Side-chain swaps in a minibinder against arsenate reductase 1

Target, arsenate reductase 1: MDKKTIYFICTGNSCRSQMAEGWGKEILGEDWNVYSAGIETHGVNPRAIEAMKEVDIDISNHTSDLIDNDILKQSDLVVTLCSDADDNCPILPPNVKKEHWGFEDPAGKEWSEFQRVRDEIKLAIEKFKLR

Starting binder, a 71-residue minibinder: DIRYYLEQQRAYYDRTLRQVRRRGRDEREAKRRIAELLVELSELYRRSDDEQRFMQIFFRRAYRLRRELLQ

The two are predicted to dock like this:
């Protein structure tokens, strides 16, 4: 049976969606193909890379990508990680489910905010796995 | 597929105007600016041979205008 697909979307694909892709591949990767994208590309935030490295997840080879409409249409679940992304998400085909998991934007904030958001995203993905 | 583009275009117009009204922004100006953008994008669509890249341009341009209108 083919794996299901989960697509994490932020505005810039730089922090939250990159952390979610990292955690998602670690926690869900046996059963899910995990991707992330943005409406714009802002580059992967070095602080997001560093925060994930603290928990032994290497996202240094990740790229900041625009939404791929083929991945979008073939996804089982699209998850928006901020209100801005949720408001601007493309209309999805009927077979694609959409959820909104809101997290604060750590960009430009203290290091502890990157760590906090990293850990909140982990918990959300762990809860999702148990469904 | 032109149906996908038209669906996204209609949804963008409707959602953006609802947000403009909700925040008390200038609805007449918003309609004018959205119409100008959509005309430009429809012309680009006709010349495009890469629908994927076109839709990425559409989503970025639409997002940036909405952000400006809601400031």
């Amino acid at each position: 049976m083919d794996k299901k697909t989960i697509y994490f979307i932020c505005t810039g694909n730089s922090c939250r969606s990159q952390m979610a892709e990292g955690w998602g591949k670690e926690i869900l990767g046996e059963d899910w193909n995990v991707y992330s994208a943005g409406i714009e590309t802002h580059g992967v935030n070095p602080r997001a890379i560093e925060a994930m490295k603290e928990v032994d997840i290497d996202i240094s080879n990740h790229t900041s990508d625009l939404i791929d409409n083929d991945i979008l249409k073939q996804s089982d679940l699209v998850v928006t990680l901020c209100s801005d992304a949720d408001d601007n998400c493309p209309i999805l085909p009927p077979n694609v489910k959409k959820e909104h998991w809101g997290f604060e934007d750590p960009a430009g904030k203290e290091w502890s905010e990157f760590q906090r958001v990293r850990d909140e995203i982990k918990l959300a993905i762990e809860k999702f796995k148990l469904r | 597929d032109i149906r996908y583009y038209l669906e996204q275009q209609r949804a963008y117009y409707d959602r953006t105007l609802r947000q403009v009204r909700r925040r008390g922004r200038d609805e007449r100006e918003a309609k004018r600016r959205i119409a100008e953008l959509l005309v430009e994008l429809s012309e680009l669509y006709r010349r495009s041979d890469d629908e994927q890249r076109f839709m990425q341009i559409f989503f970025r341009r639409a997002y940036r205008l909405r952000r400006e209108l809601l400031q």

The site combined the target's loop residues T11, I39, E40, L66 to D68 and C89 to I91 with helical residues including N69, K73, D84, D87 and N88. From binder helix 1, Y4 lay against target N69 and K73, while Q8, A11 and R15 gathered around I91. From helix 3, Q52 and Q56 met the target's L66 to N69 stretch, F59 rested on P90, Y63 sat among T11, I39, E40, D84 and N88, R60 and R64 reached E40, and R66 met D87 and N88.

All structures were computed, and every statement about binding rests on a prediction for the interface, not a measurement. Each step was compared with the parent, the best design up to then.

Step 1. Swapping R to K at position 15, Q to P at position 19 and Q to N at position 52 gave a predicted gain and a new parent. The shorter N52 kept hydrogen bonds to target D68 and the N69 backbone but left the N69 side chain. K15 still bonded to the target's C89 backbone but lost D87 and I91, and P19 gave up a marginal touch on D87. These thinner contacts did not explain the gain.

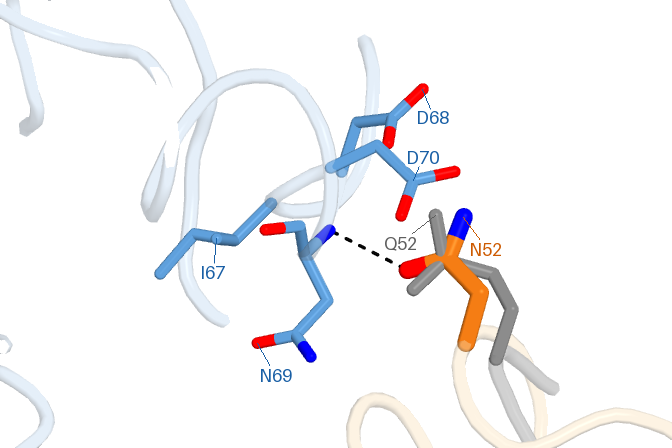
Q to N at position 52 beside target D68 and N69, with the old side chain gray, the new one orange and target residues blue. Dashes in these pictures mark polar contacts in a single prediction; the description keeps to bonds found in a majority of the models.

Step 2. F to P at position 59, R to Q at position 60 and R to H at position 66 brought a large predicted loss. The parent's F59 had packed on target P90 and R60 on E40, while R66 formed a salt bridge with D87. The variant could not be placed reliably. Proline lacks a backbone NH and may have disturbed helix 3, though its effect was not isolated.

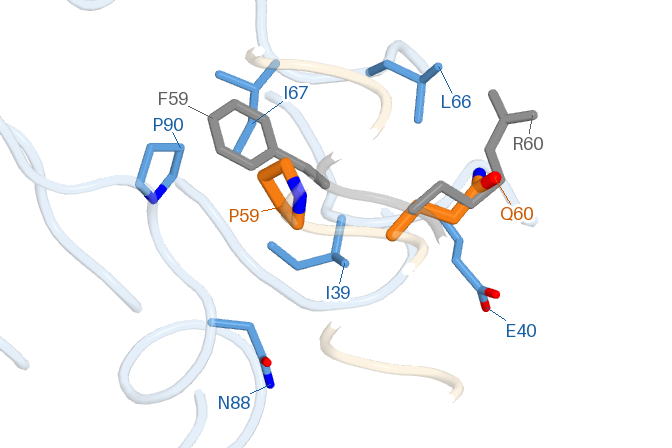
F to P at position 59 and R to Q at position 60, with target E40, L66 and P90.

Step 3. With Q to R at position 56 and R to H at position 64, the modelled interaction got much weaker. Q56 had lain on target L66 and hydrogen-bonded to the I67 backbone, and R64 had paired with E40. No dependable complex emerged. Histidine, shorter and mostly neutral, was probably a poor partner for that carboxylate.

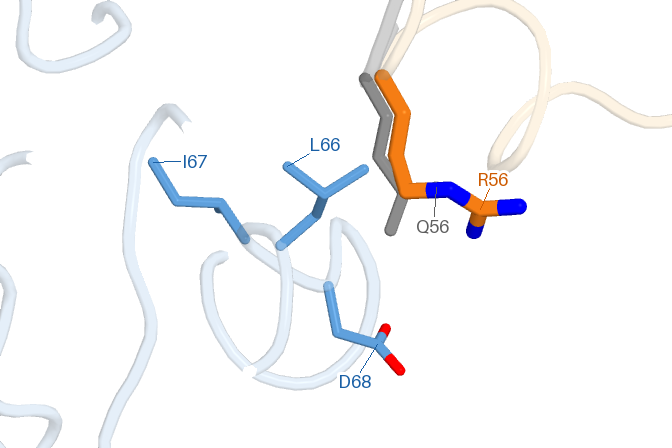
Q to R at position 56, with target L66, I67 and D68.

Step 4. Q to L at position 8, N to G at position 52 and R to E at position 66 were expected to hurt badly. The binding mode became uncertain. Leucine could not repeat Q8's hydrogen bond to the target's I91 backbone, glycine had no side chain to offer D68, and glutamate put negative charge where R66 had paired with D87. Any of these could have contributed.

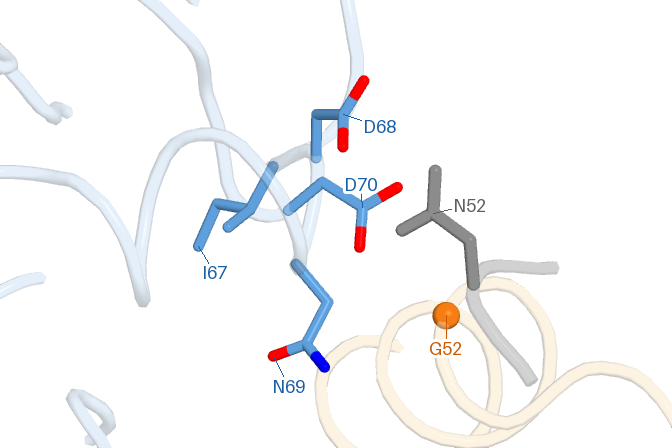
N to G at position 52, with target D68 and N69.

Step 5. A large predicted loss followed F to I at position 59, R to I at position 60 and R to H at position 66. I59 still packed on target P90 and added I39, but I60 left E40 and only grazed I39, and H66 traded the D87 salt bridge for a faint contact with N88. Binder Y4 shifted from N69 to the I91 backbone, and binder E51 paired with K73. The new contacts apparently did not make up for the old.

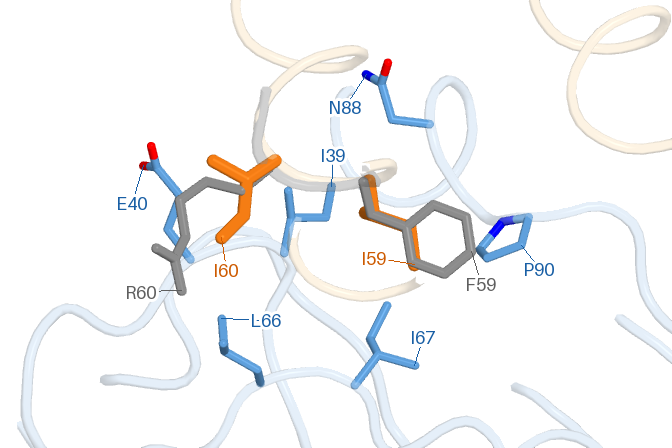
F to I at position 59 and R to I at position 60, with target I39, E40 and P90.

Step 6. The modelled interaction got weaker with Y to L at position 4, E to V at position 51 and F to Y at position 59. Y59 kept target P90 and added packing on I67 and a hydrogen bond to N69. L4, however, lost tyrosine's hydrogen bond to N69 and its packing on N69 and K73. Position 51 was peripheral before and after, so losing Y4 seemed the likeliest cause.

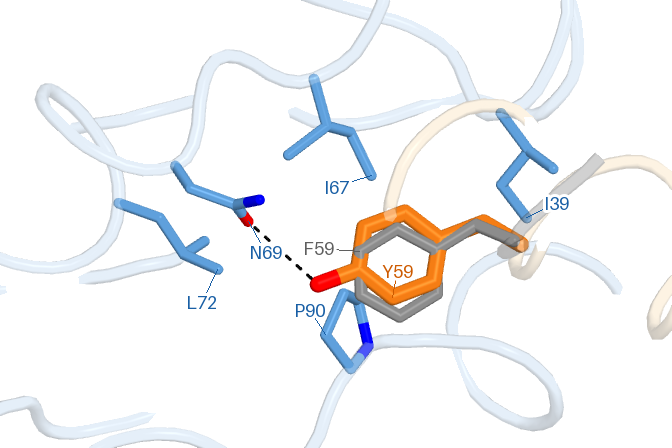
F to Y at position 59, with target I67, N69 and P90.

Step 7. Q to L at position 8, N to R at position 52 and R to F at position 66 produced a large predicted loss. No trustworthy arrangement was found. As in step 4, the swaps replaced the binder's polar partners for target I91, D68 and D87. Arginine might have complemented D68 in charge, but the other swaps obscured its effect.

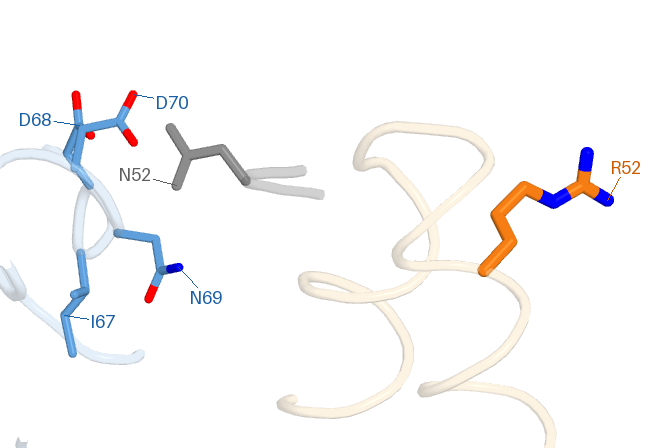
N to R at position 52, with the variant laid onto the earlier design's pose beside target D68 and N69.

Step 8. R to Q at position 10 and K to R at position 15 were expected to help, and the variant became the parent. The restored R15 hydrogen-bonded to the backbone of target D87 as well as C89 and packed on N88, although binder N52 lost its bond to D68. Position 10 made no lasting contact either way. Arginine's broad guanidinium group can span neighbouring carbonyls, a plausible source of the gain.

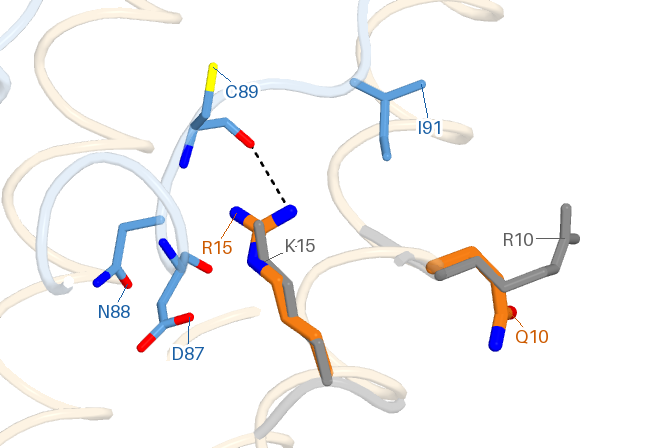
K to R at position 15 and R to Q at position 10, with target D87, N88 and C89.

Step 9. E to Q at position 7, Q to R at position 9 and R to V at position 60 made the modelled interaction stronger, and all were carried forward. Q7 newly packed on target I91, while position 9 stayed clear of the target. V60 exchanged arginine's contact with E40 for nonpolar packing on L66. Binder R67 gained a salt bridge with E40, and R15 slipped off N88. The added packing may have helped, but no swap could be credited alone.

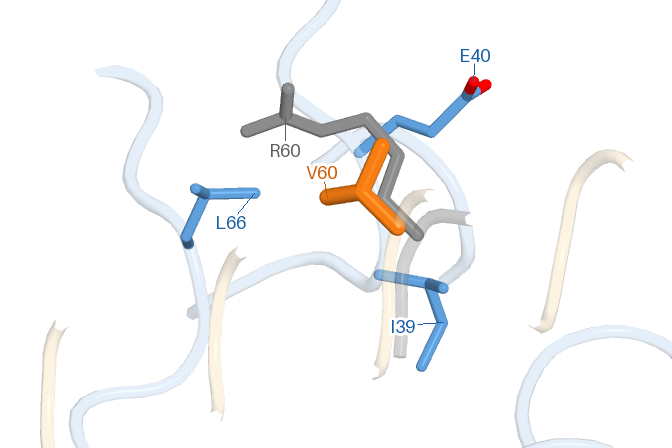
R to V at position 60, with target I39, E40 and L66.

Step 10. F to Q at position 59 and Y to M at position 63 led to a large predicted loss. Q59 kept target P90 and hydrogen-bonded to N69. M63 retained much of tyrosine's packing but, having no hydroxyl, lost the hydrogen bond to D84 and no longer packed there. Binder Y4 and V60 lost packing on N69 and L66, while N52 bonded to D68 and R67 to D84. The new polar contacts apparently could not replace the aromatic rings.

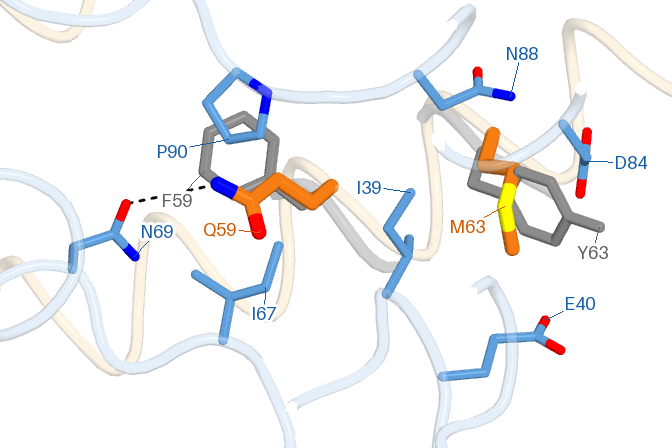
Y to M at position 63 and F to Q at position 59, with target N69, D84 and P90.

Step 11. Q to N at position 7 and R to K at position 67 left predicted binding about level, and the parent was retained. The shorter N7 no longer reached target I91, and K67 did not hold the salt bridge to E40. Both contacts therefore seemed dispensable, which argued against them as the source of the gain in step 9.

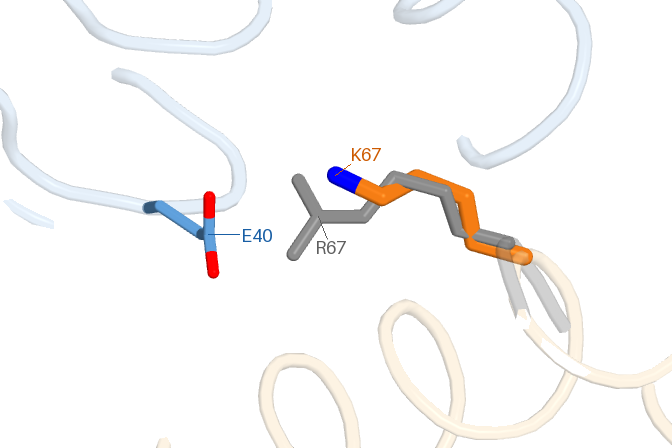
R to K at position 67, with target E40.

Step 12. F to R at position 59, V to R at position 60 and Y to R at position 63 were expected to hurt severely. The binder had no well-defined placement once its packing on target P90, L66 and the patch around I39 was handed to charged side chains. Earlier parents had carried R60, so suspicion fell mainly on the lost rings or the crowding of positive charges.

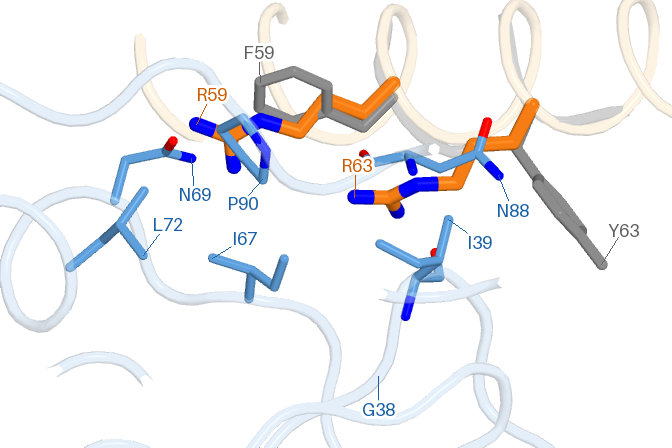
Y to R at position 63 and F to R at position 59, with the variant laid onto the earlier design's pose near target I39, N88 and P90.

Step 13. The modelled interaction became far weaker after Y to E at position 4, Q to M at position 8 and Q to N at position 56. The complex was too uncertain to show new contacts. Glutamate lacked the ring that had lain on target N69 and K73, methionine could not donate a hydrogen bond to the I91 backbone, and asparagine may have fallen short of I67.

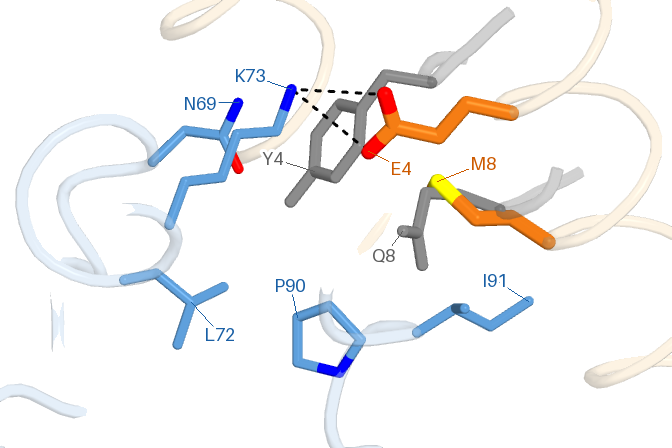
Y to E at position 4 and Q to M at position 8, with target N69, K73, P90 and I91.

Step 14. F to R at position 59 with R to E at position 64 gave a large predicted loss. No reliable binding mode remained. The swaps removed the ring resting on target P90 and reversed the charge facing E40, which would probably turn attraction into repulsion.

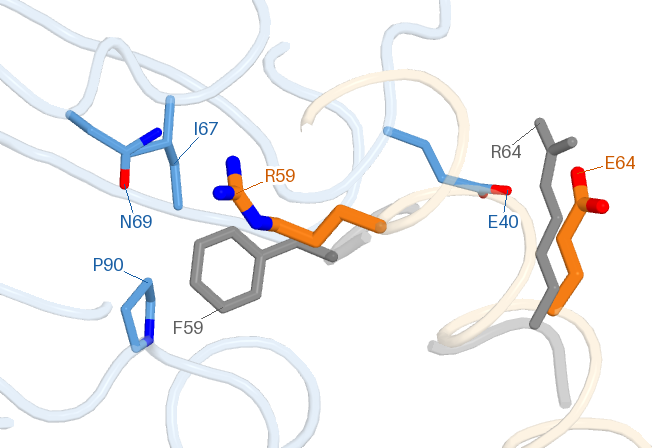
F to R at position 59 and R to E at position 64, with the variant laid onto the earlier design's pose near target E40 and P90.

Step 15. R to M at position 64 and R to H at position 66 weakened the modelled interaction greatly. The variant's placement was again doubtful. In this parent R66 only brushed target D87 and N88, whereas R64 packed on E40 and formed a salt bridge with it. Losing that pairing was the more evident explanation, although every variant lacking R66 had also fared badly.

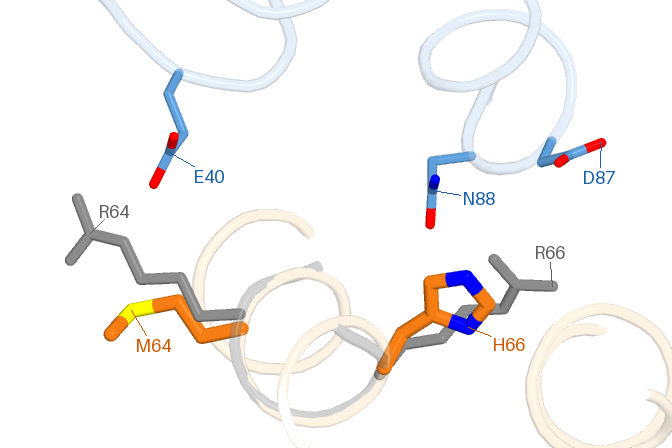
R to H at position 66 and R to M at position 64, with the variant laid onto the earlier design's pose near target E40, D87 and N88.

Step 16. For R to Q at position 15, R to E at position 64 and R to Y at position 67, the result was a large predicted loss. Q15 lost the hydrogen bond to the target's C89 backbone and scarcely reached I91. Both arginines pairing with E40 were gone, with Y67 disengaged and E64 placing a like charge beside it. Binder V60 also left L66. New contacts from binder N52 to D68 and M55 to N69 apparently did not compensate.

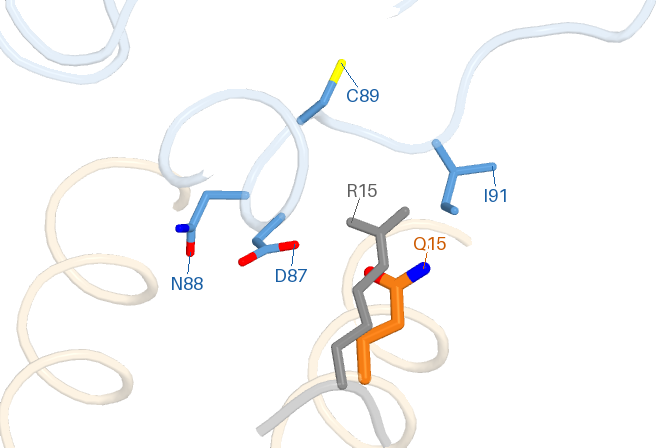
R to Q at position 15, with target D87, C89 and I91.

The best design was the one from step 9, with a confidently modelled interface and a large predicted gain over the start. It differed from the start in carrying Q7, R9, Q10, P19, N52 and V60.

Final binder: DIRYYLQQRQAYYDRTLRPVRRRGRDEREAKRRIAELLVELSELYRRSDDENRFMQIFFVRAYRLRRELLQ

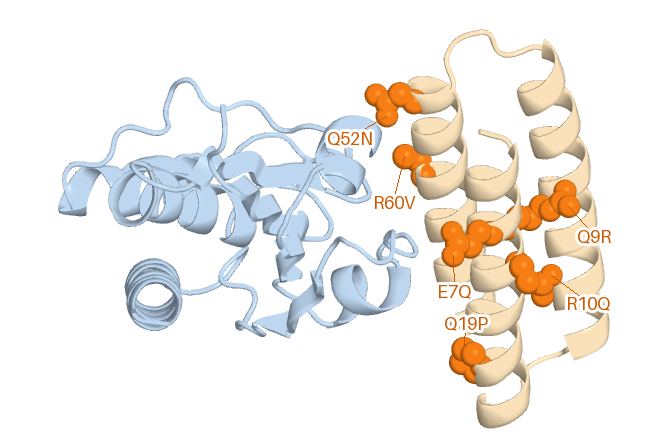
The whole final complex, with the target pale blue, the binder pale orange and side chains that differ from the start as orange spheres.

Because swaps always came in groups, the preferences at single positions remained inferences. On binder helix 1, the predictions favored Y4 against target N69 and K73, and Q8 and R15 as hydrogen-bond donors to the backbone at I91 and C89, with A11 packing on I91. On helix 3, they favored a small amide at 52 near N69, Q56 for the I67 backbone, F59 on P90, Y63 packing around I39 and bonding to D84, and R64 opposite E40. Valine suited position 60 beside L66, while the contacts made by positions 7 and 67 appeared optional.

The predictions disfavored giving up the aromatic rings at 4, 59 and 63, replacing the amides at 8 and 56, and putting a neutral or acidic residue at 64. They also supported keeping R66, although its final contacts did not show why.